The target was an ASCH domain-containing protein from Lactiplantibacillus.

Target sequence: MPTIKDYYLPKRPTLLFSLHPEPTQAIINGTKILEYRRRFFARPFQAFVYTTGDNGGIQLFLRCDQGLQLVPEQLALVGALLQHDAPTTTAAYFEGAKAGLALPITAFTTLPNIPLAQLRRQFENFVTPRSYVFLDQPDRQAQLDWLLTQPCESLTILDWRKRYAALATLLQK

Starting binder sequence: NKKMKKLAKKIEKLMEELKKITKDDETKEILKNAEKFLKEIIKAMDKKGKKNDKTIRRYLKAMLKLLKKILKQQ

Modelled complex:
Amino acid sequence: MPTIKDYYLPKRPTLLFSLHPEPTQAIINGTKILEYRRRFFARPFQAFVYTTGDNGGIQLFLRCDQGLQLVPEQLALVGALLQHDAPTTTAAYFEGAKAGLALPITAFTTLPNIPLAQLRRQFENFVTPRSYVFLDQPDRQAQLDWLLTQPCESLTILDWRKRYAALATLLQK
Amino acid sequence: NKKMKKLAKKIEKLMEELKKITKDDETKEILKNAEKFLKEIIKAMDKKGKKNDKTIRRYLKAMLKLLKKILKQQ
């Protein structure tokens, strides 16, 4: 049985960030391949994802490629075309913004949900992120080391560039 | 509104041409989703007042640009 360490890239920045249950499930189902943010870490990264809500916790580890800065109508268009996002929902999210980020998800694996209560018992300084935090810093190394030992499913690879080559130029603008 | 209808017709025509010449499965899926997007935007044009016209026009122009890029890559 693999662990997260088997898929961990030691030289890649390692984040913790939050998603609601619906986008988390959409990634796991393979229907979500882009995450949209107004502002975020834009270089390639890997991340544990804290899923919010009453039954929330860490249940997802993923990799993202270079963030793509796009204007709101492009974000709404690519979201609708690649993952069936409602254009009006995307437009509302980016209202007033000149640009936003599309973060391509290139791989993911799931792990048994680690609820918030367990994370807080294990690590006194565990916080759920408002945007994101780095786990690969000294003050969080113990949290990262523990998360790396967790069992997980086989890594699912998503080569968004190969799958959506016709859109690659638009997404890199 | 008639400018937006002309733009939607231009997009439909280009999409039909692309469907005939596109061979790879990923581009075929993008075109399928583009048809869904266009149908949703046309439905929105019939329902909403002037507040949505500018937003809809920008979406249609972005779609036309994308389809032209896909054609150029063929």

Every structure here was modeled, so read each effect on binding as a prediction, not a measurement.

The first candidate changed glutamate 26 to aspartate in helix 2, and alanine 62 to valine and lysine 69 to asparagine in helix 3. Its predicted binding was stronger than that of the starting design. All three original residues had only grazed the target. Asp26 now formed a salt bridge with target Arg163, Val62 rested against target Glu73, Gln74 and Leu77, and Asn69 hydrogen-bonded to the backbone of target Leu170. Any of these could have contributed, and the candidate became the template, the base for further replacements.

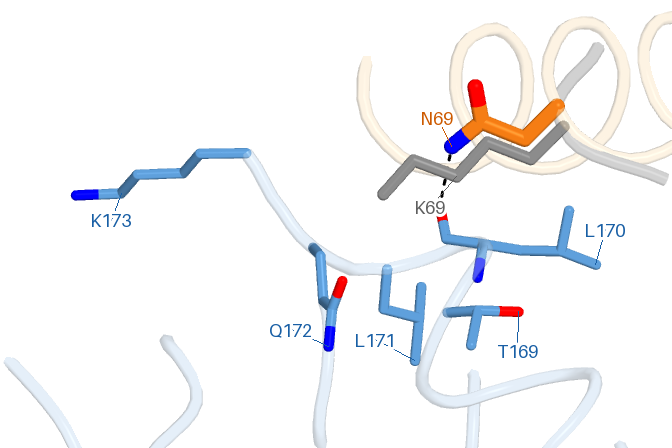
Lysine 69 to asparagine near target Leu170 and Gln172, with the old side chain gray, the new one orange and target residues blue. Only one of the repeated predictions is pictured each time, with dashes for its possible hydrogen bonds; the discussion ignores those that don't recur across predictions.

Changing valine 62 to asparagine, lysine 65 to valine and asparagine 69 to methionine, all in helix 3, made predicted affinity fall sharply. The binder could no longer be placed reliably. Losing the Val62 packing, or the hydrogen bonds from Lys65 and Asn69 to the backbone of target Gln172 and Leu170, may have been responsible. The template stayed.

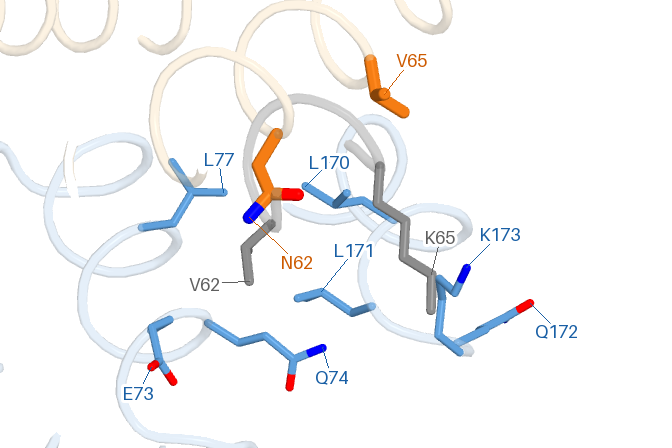
Valine 62 to asparagine and lysine 65 to valine, with target Gln74, Leu77 and Gln172.

The complex carrying phenylalanine 37 to isoleucine, in helix 2, was predicted to bind far less tightly than the template. The ring had covered target Ala76, Leu77, Ala80 and Pro87, and without it no dependable arrangement emerged. Isoleucine is also hydrophobic, but was probably too small and branched to span this patch. Phe37 was kept.

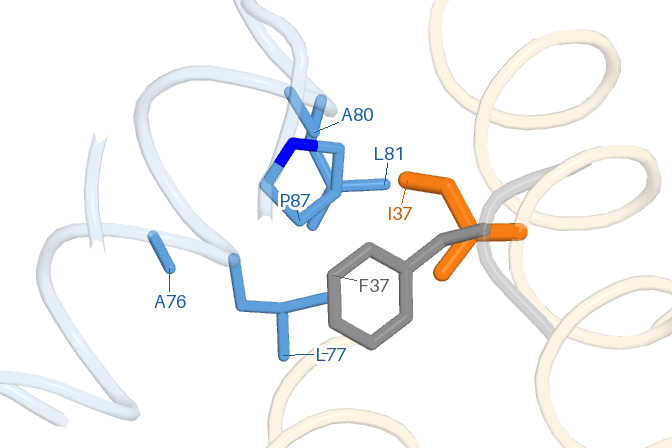
Phenylalanine 37 to isoleucine, with target Ala76, Leu77, Ala80 and Pro87.

Next came aspartate 26 to asparagine with glutamine 73 to serine, and modeled binding was weaker. Neutral Asn26 gave up the salt bridge to target Arg163, while Ser73 in helix 3 lost the glutamine's faint contact with target Thr169 and Leu170. Either loss could have mattered, and neither replacement was retained.

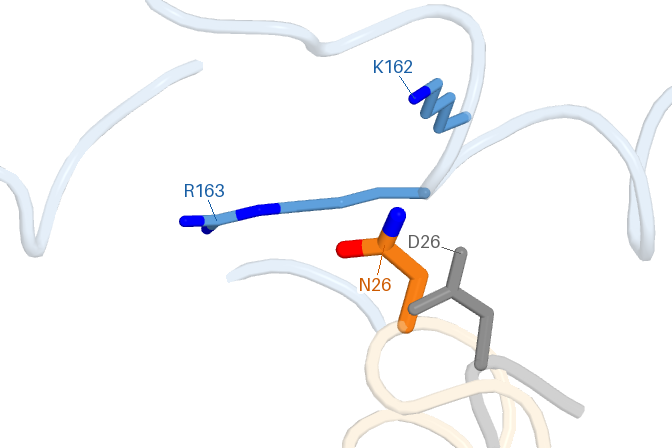
Aspartate 26 to asparagine, with target Lys162 and Arg163.

When asparagine 33 to glutamate was put into helix 2, predicted affinity rose greatly. Asparagine had lain against target Leu81 and hydrogen-bonded to its backbone, whereas the longer glutamate reached target His84 for packing and a hydrogen bond. The binder's Ile30 and Gln73 also gained contacts with target Tyr164 and Ala166, respectively, so the benefit may have extended beyond one bond. This became the template.

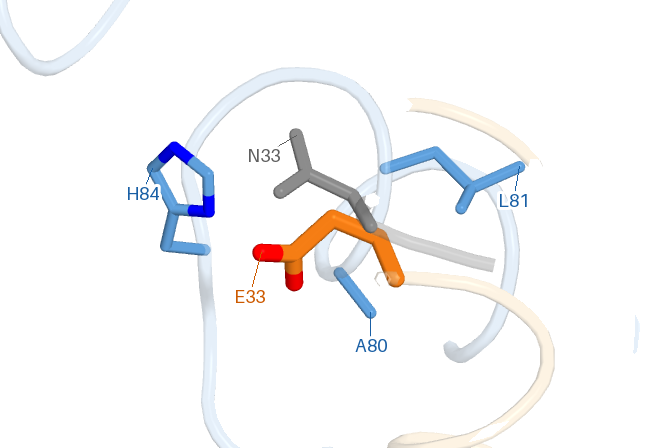
Asparagine 33 to glutamate, with target Ala80, Leu81 and His84.

A candidate combining isoleucine 30 to tryptophan, valine 62 to histidine and asparagine 69 to phenylalanine was expected to bind much less tightly. Trp30 in helix 2 traded target Tyr164 for Leu81, His62 lost target Leu77, and Phe69 moved onto target Ala168 and Thr169. The binder's Ile41 and Gln73 also lost their contacts. The added bulk may have kept the helices from seating well, and the candidate was dropped.

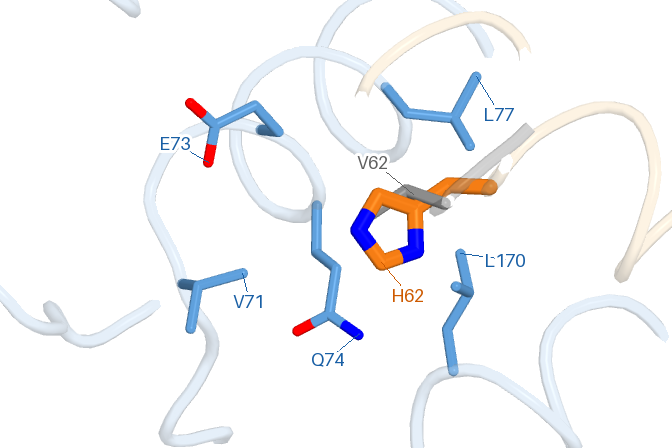
Valine 62 to histidine, with target Gln74 and Leu77.

For leucine 66 to phenylalanine, in helix 3, computed binding was stronger than the template's. Leucine had touched target Leu77 and Leu170, and the ring added Leu81 and Leu167. Fuller coverage of this leucine cluster apparently outweighed the packing lost at binder positions 30, 62 and 73. Phe66 was carried forward.

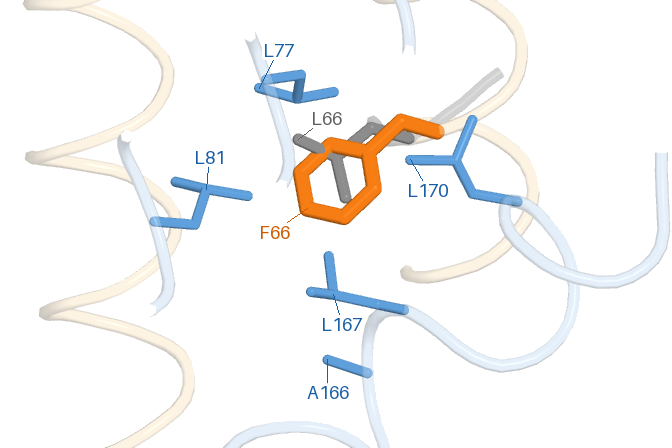
Leucine 66 to phenylalanine, with target Leu77, Leu81, Leu167 and Leu170.

Introducing phenylalanine 37 to valine, glutamate 40 to tyrosine and glutamine 73 to leucine lowered predicted affinity steeply. Val37 still reached target Leu77 and Pro87, but not Ala76 or Ala80. Tyr40 in helix 2 added target Thr88 to its Pro87 contact, and position 73 remained unengaged. Given the earlier isoleucine result, removal of the ring was the likeliest cause. The template was unchanged.

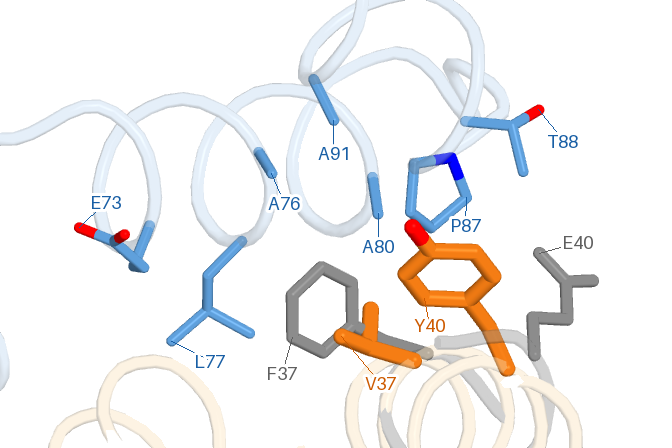
Phenylalanine 37 to valine and glutamate 40 to tyrosine, with target Ala76, Ala80, Pro87 and Thr88.

The complex with aspartate 25 to glutamate in helix 2 and lysine 51 to leucine in a loop was predicted to bind more tightly. Neither residue at position 25 engaged the target steadily. Nor had Lys51, but leucine settled against target Thr88, while the binder's Glu33 and Tyr59 gained contacts. A new nonpolar contact from the loop was a plausible explanation, though it was not tested alone. Both replacements entered the template.

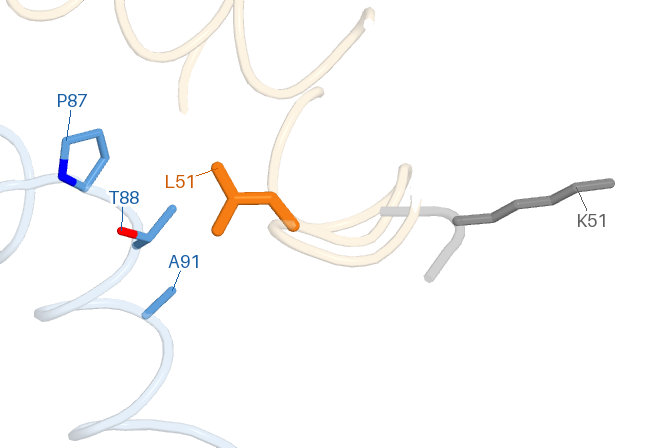
Lysine 51 to leucine, with the old binder overlaid on the new pose near target Pro87, Thr88 and Ala91.

Another candidate changed aspartate 26 to tyrosine, isoleucine 30 to leucine, glutamate 33 to asparagine and arginine 58 to lysine. Its modeled binding was stronger. Tyr26 kept the packing against target Lys162 without the salt bridge that aspartate had by then formed there. Leu30 rested on target Leu81 and Ala166, which isoleucine had only brushed. Asn33 exchanged target His84 for the Leu81 backbone, and Lys58 in helix 3 stayed against target Glu73. Better packing may have offset the lost interactions, so the gain did not show that asparagine itself beat glutamate. All four were adopted.

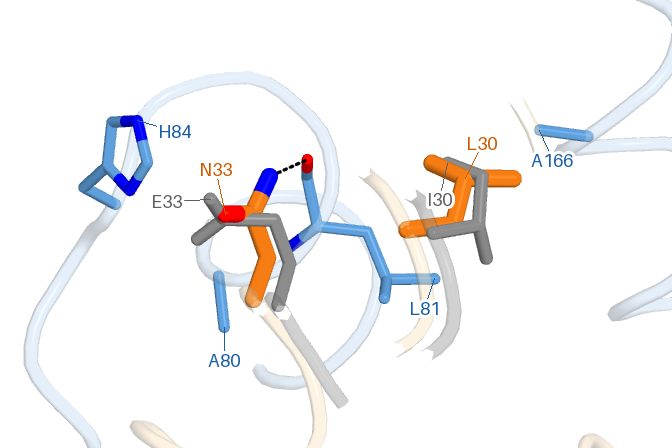
Glutamate 33 to asparagine and isoleucine 30 to leucine, with target Leu81, His84 and Ala166.

With isoleucine 41 to leucine in helix 2, predicted affinity held about level. Both side chains lay against target Pro87, suggesting that either shape supplied enough nonpolar surface. The template kept isoleucine.

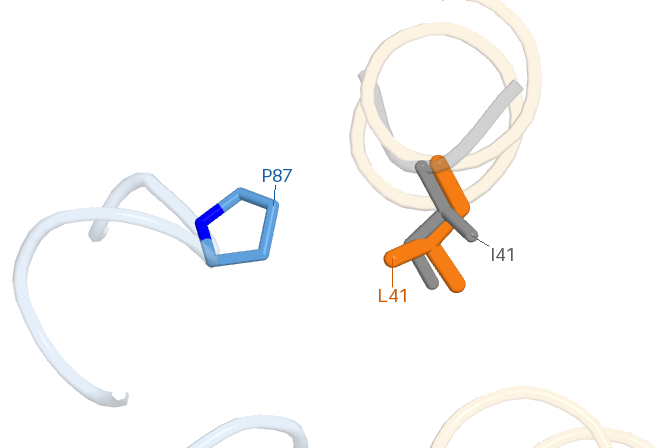
Isoleucine 41 to leucine, with target Pro87.

The complex bearing valine 62 to threonine was expected to bind about as tightly as the template. Threonine preserved the contacts with target Glu73 and Leu77, though not Gln74. Its similar size and branching probably suited this partly polar spot. Valine remained.

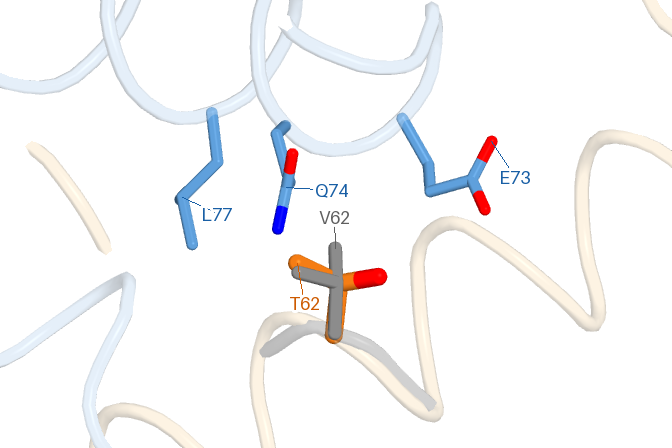
Valine 62 to threonine, with target Glu73, Gln74 and Leu77.

For asparagine 33 to aspartate, computed binding was weaker. Aspartate hydrogen-bonded to target His84 in place of the Leu81 backbone, and the binder's Leu30, Ile41 and Leu51 each lost packing. Reaching His84 was evidently not enough, and a side chain shorter than glutamate may have done so at its neighbors' expense. Asn33 stayed.

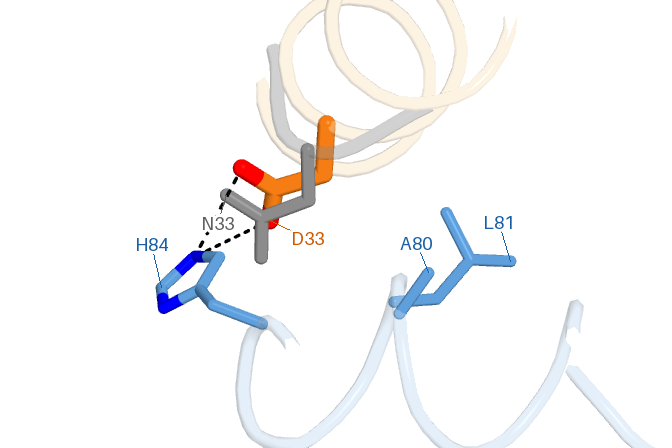
Asparagine 33 to aspartate, with target Ala80, Leu81 and His84.

Putting in isoleucine 41 to methionine, lysine 50 to leucine and phenylalanine 66 to valine made predicted affinity drop greatly. Met41 still met target Pro87, while Leu50 in the loop lost a marginal contact with target Thr88. Val66 no longer reached target Leu81 or Thr169, and the binder's Leu30, Phe37 and Glu40 lost packing too. The smaller residue at 66 was the main suspect, and a new salt bridge from Lys58 to target Glu73 did not compensate. The candidate was set aside.

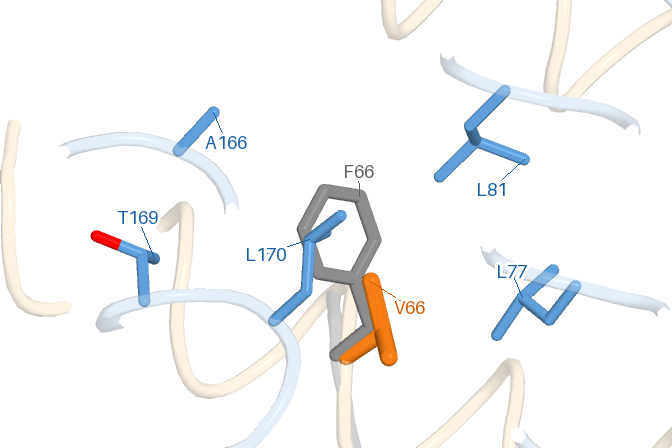
Phenylalanine 66 to valine, with target Leu77, Leu81, Thr169 and Leu170.

The complex with leucine 30 to tryptophan and isoleucine 70 to arginine was predicted to bind far less tightly. Leu30 had fitted against target Leu81 and Ala166, and Ile70 in helix 3 against target Thr169. No trustworthy binding mode was found, perhaps because tryptophan crowded its site or arginine put a charge where nonpolar packing had been. The template stood.

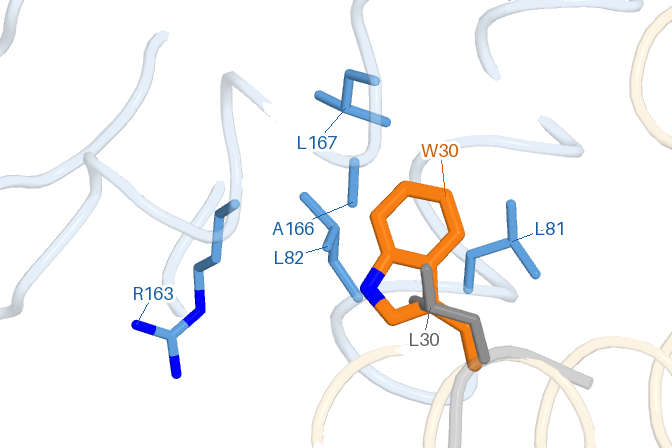
Leucine 30 to tryptophan, with target Leu81, Ala166 and Leu167.

With phenylalanine 66 to isoleucine alone, modeled binding was much weaker. Of the ring's partners on the target, Leu77, Leu81, Thr169 and Leu170, isoleucine retained only Leu170. The binder shifted, picking up peripheral contacts through Tyr26 and Lys36 while Leu30 lost its packing and Phe37 left target Ala76. The ring therefore seemed to help hold the whole interface in position, and it was kept.

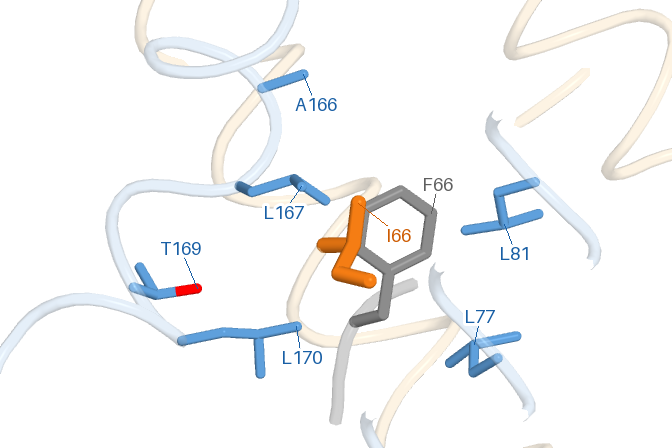
Phenylalanine 66 to isoleucine, with target Leu77, Leu81, Thr169 and Leu170.

When alanine 34 to methionine in helix 2 joined tyrosine 59 to aspartate, valine 62 to leucine and methionine 63 to leucine in helix 3, predicted affinity fell sharply. The binder's placement became uncertain. Ala34 and Met63 had scarcely contacted the target, but Tyr59 had covered target Glu73, Ala76 and Pro87 and hydrogen-bonded to the Ala91 backbone. Aspartate removed that ring and could have repelled Glu73, although crowding from Met34 or Leu62 was also possible. None was adopted.

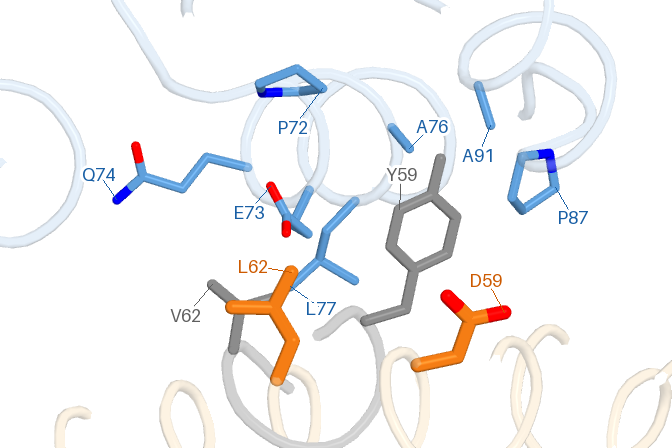
Tyrosine 59 to aspartate and valine 62 to leucine, with target Glu73, Ala76, Leu77, Pro87 and Ala91.

The best design was the candidate that introduced Tyr26, Leu30 and Lys58 and restored Asn33. It had a confidently modeled interface and was predicted to bind far better than the starting design.

Final binder sequence: NKKMKKLAKKIEKLMEELKKITKDEYTKELLKNAEKFLKEIIKAMDKKGKLNDKTIRKYLKVMLKFLKNILKQQ

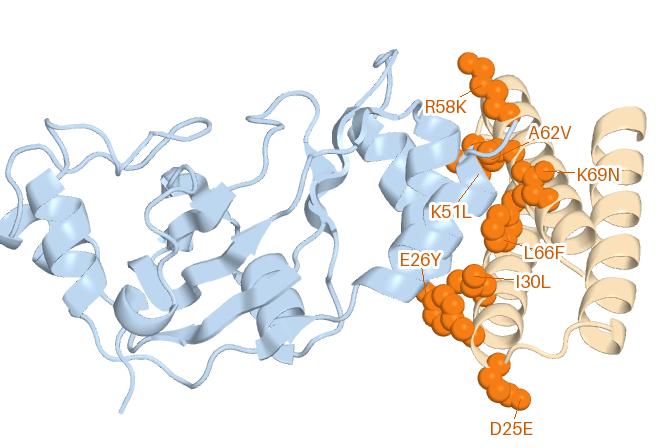
The final complex, with the target pale blue, the binder pale orange and side chains that differ from the start as orange spheres.

The predictions favored aromatic rings over the target's nonpolar surface: binder Phe37 on Ala76, Leu77, Ala80 and Pro87, and binder Phe66 on Leu77, Leu81 and Leu170. Tyr59 appeared to play a similar role, though it was never replaced alone. Around these, the favored binder residues were leucine at 30 and 51, isoleucine or leucine at 41, and a compact valine or threonine at 62. Hydrogen bonds came from Asn33 to the backbone of target Leu81, and from Asn69 and Gln73 around target Thr169. Glutamate at 33, reaching target His84, was also favored in an earlier template, while a salt bridge at 26 appeared dispensable.

The predictions argued most clearly against small, branched side chains at binder positions 37 and 66, and less strongly against aspartate at 33. Tryptophan at 30, larger residues at 62 and aspartate at 59 also looked worth avoiding, although each was seen only alongside other replacements.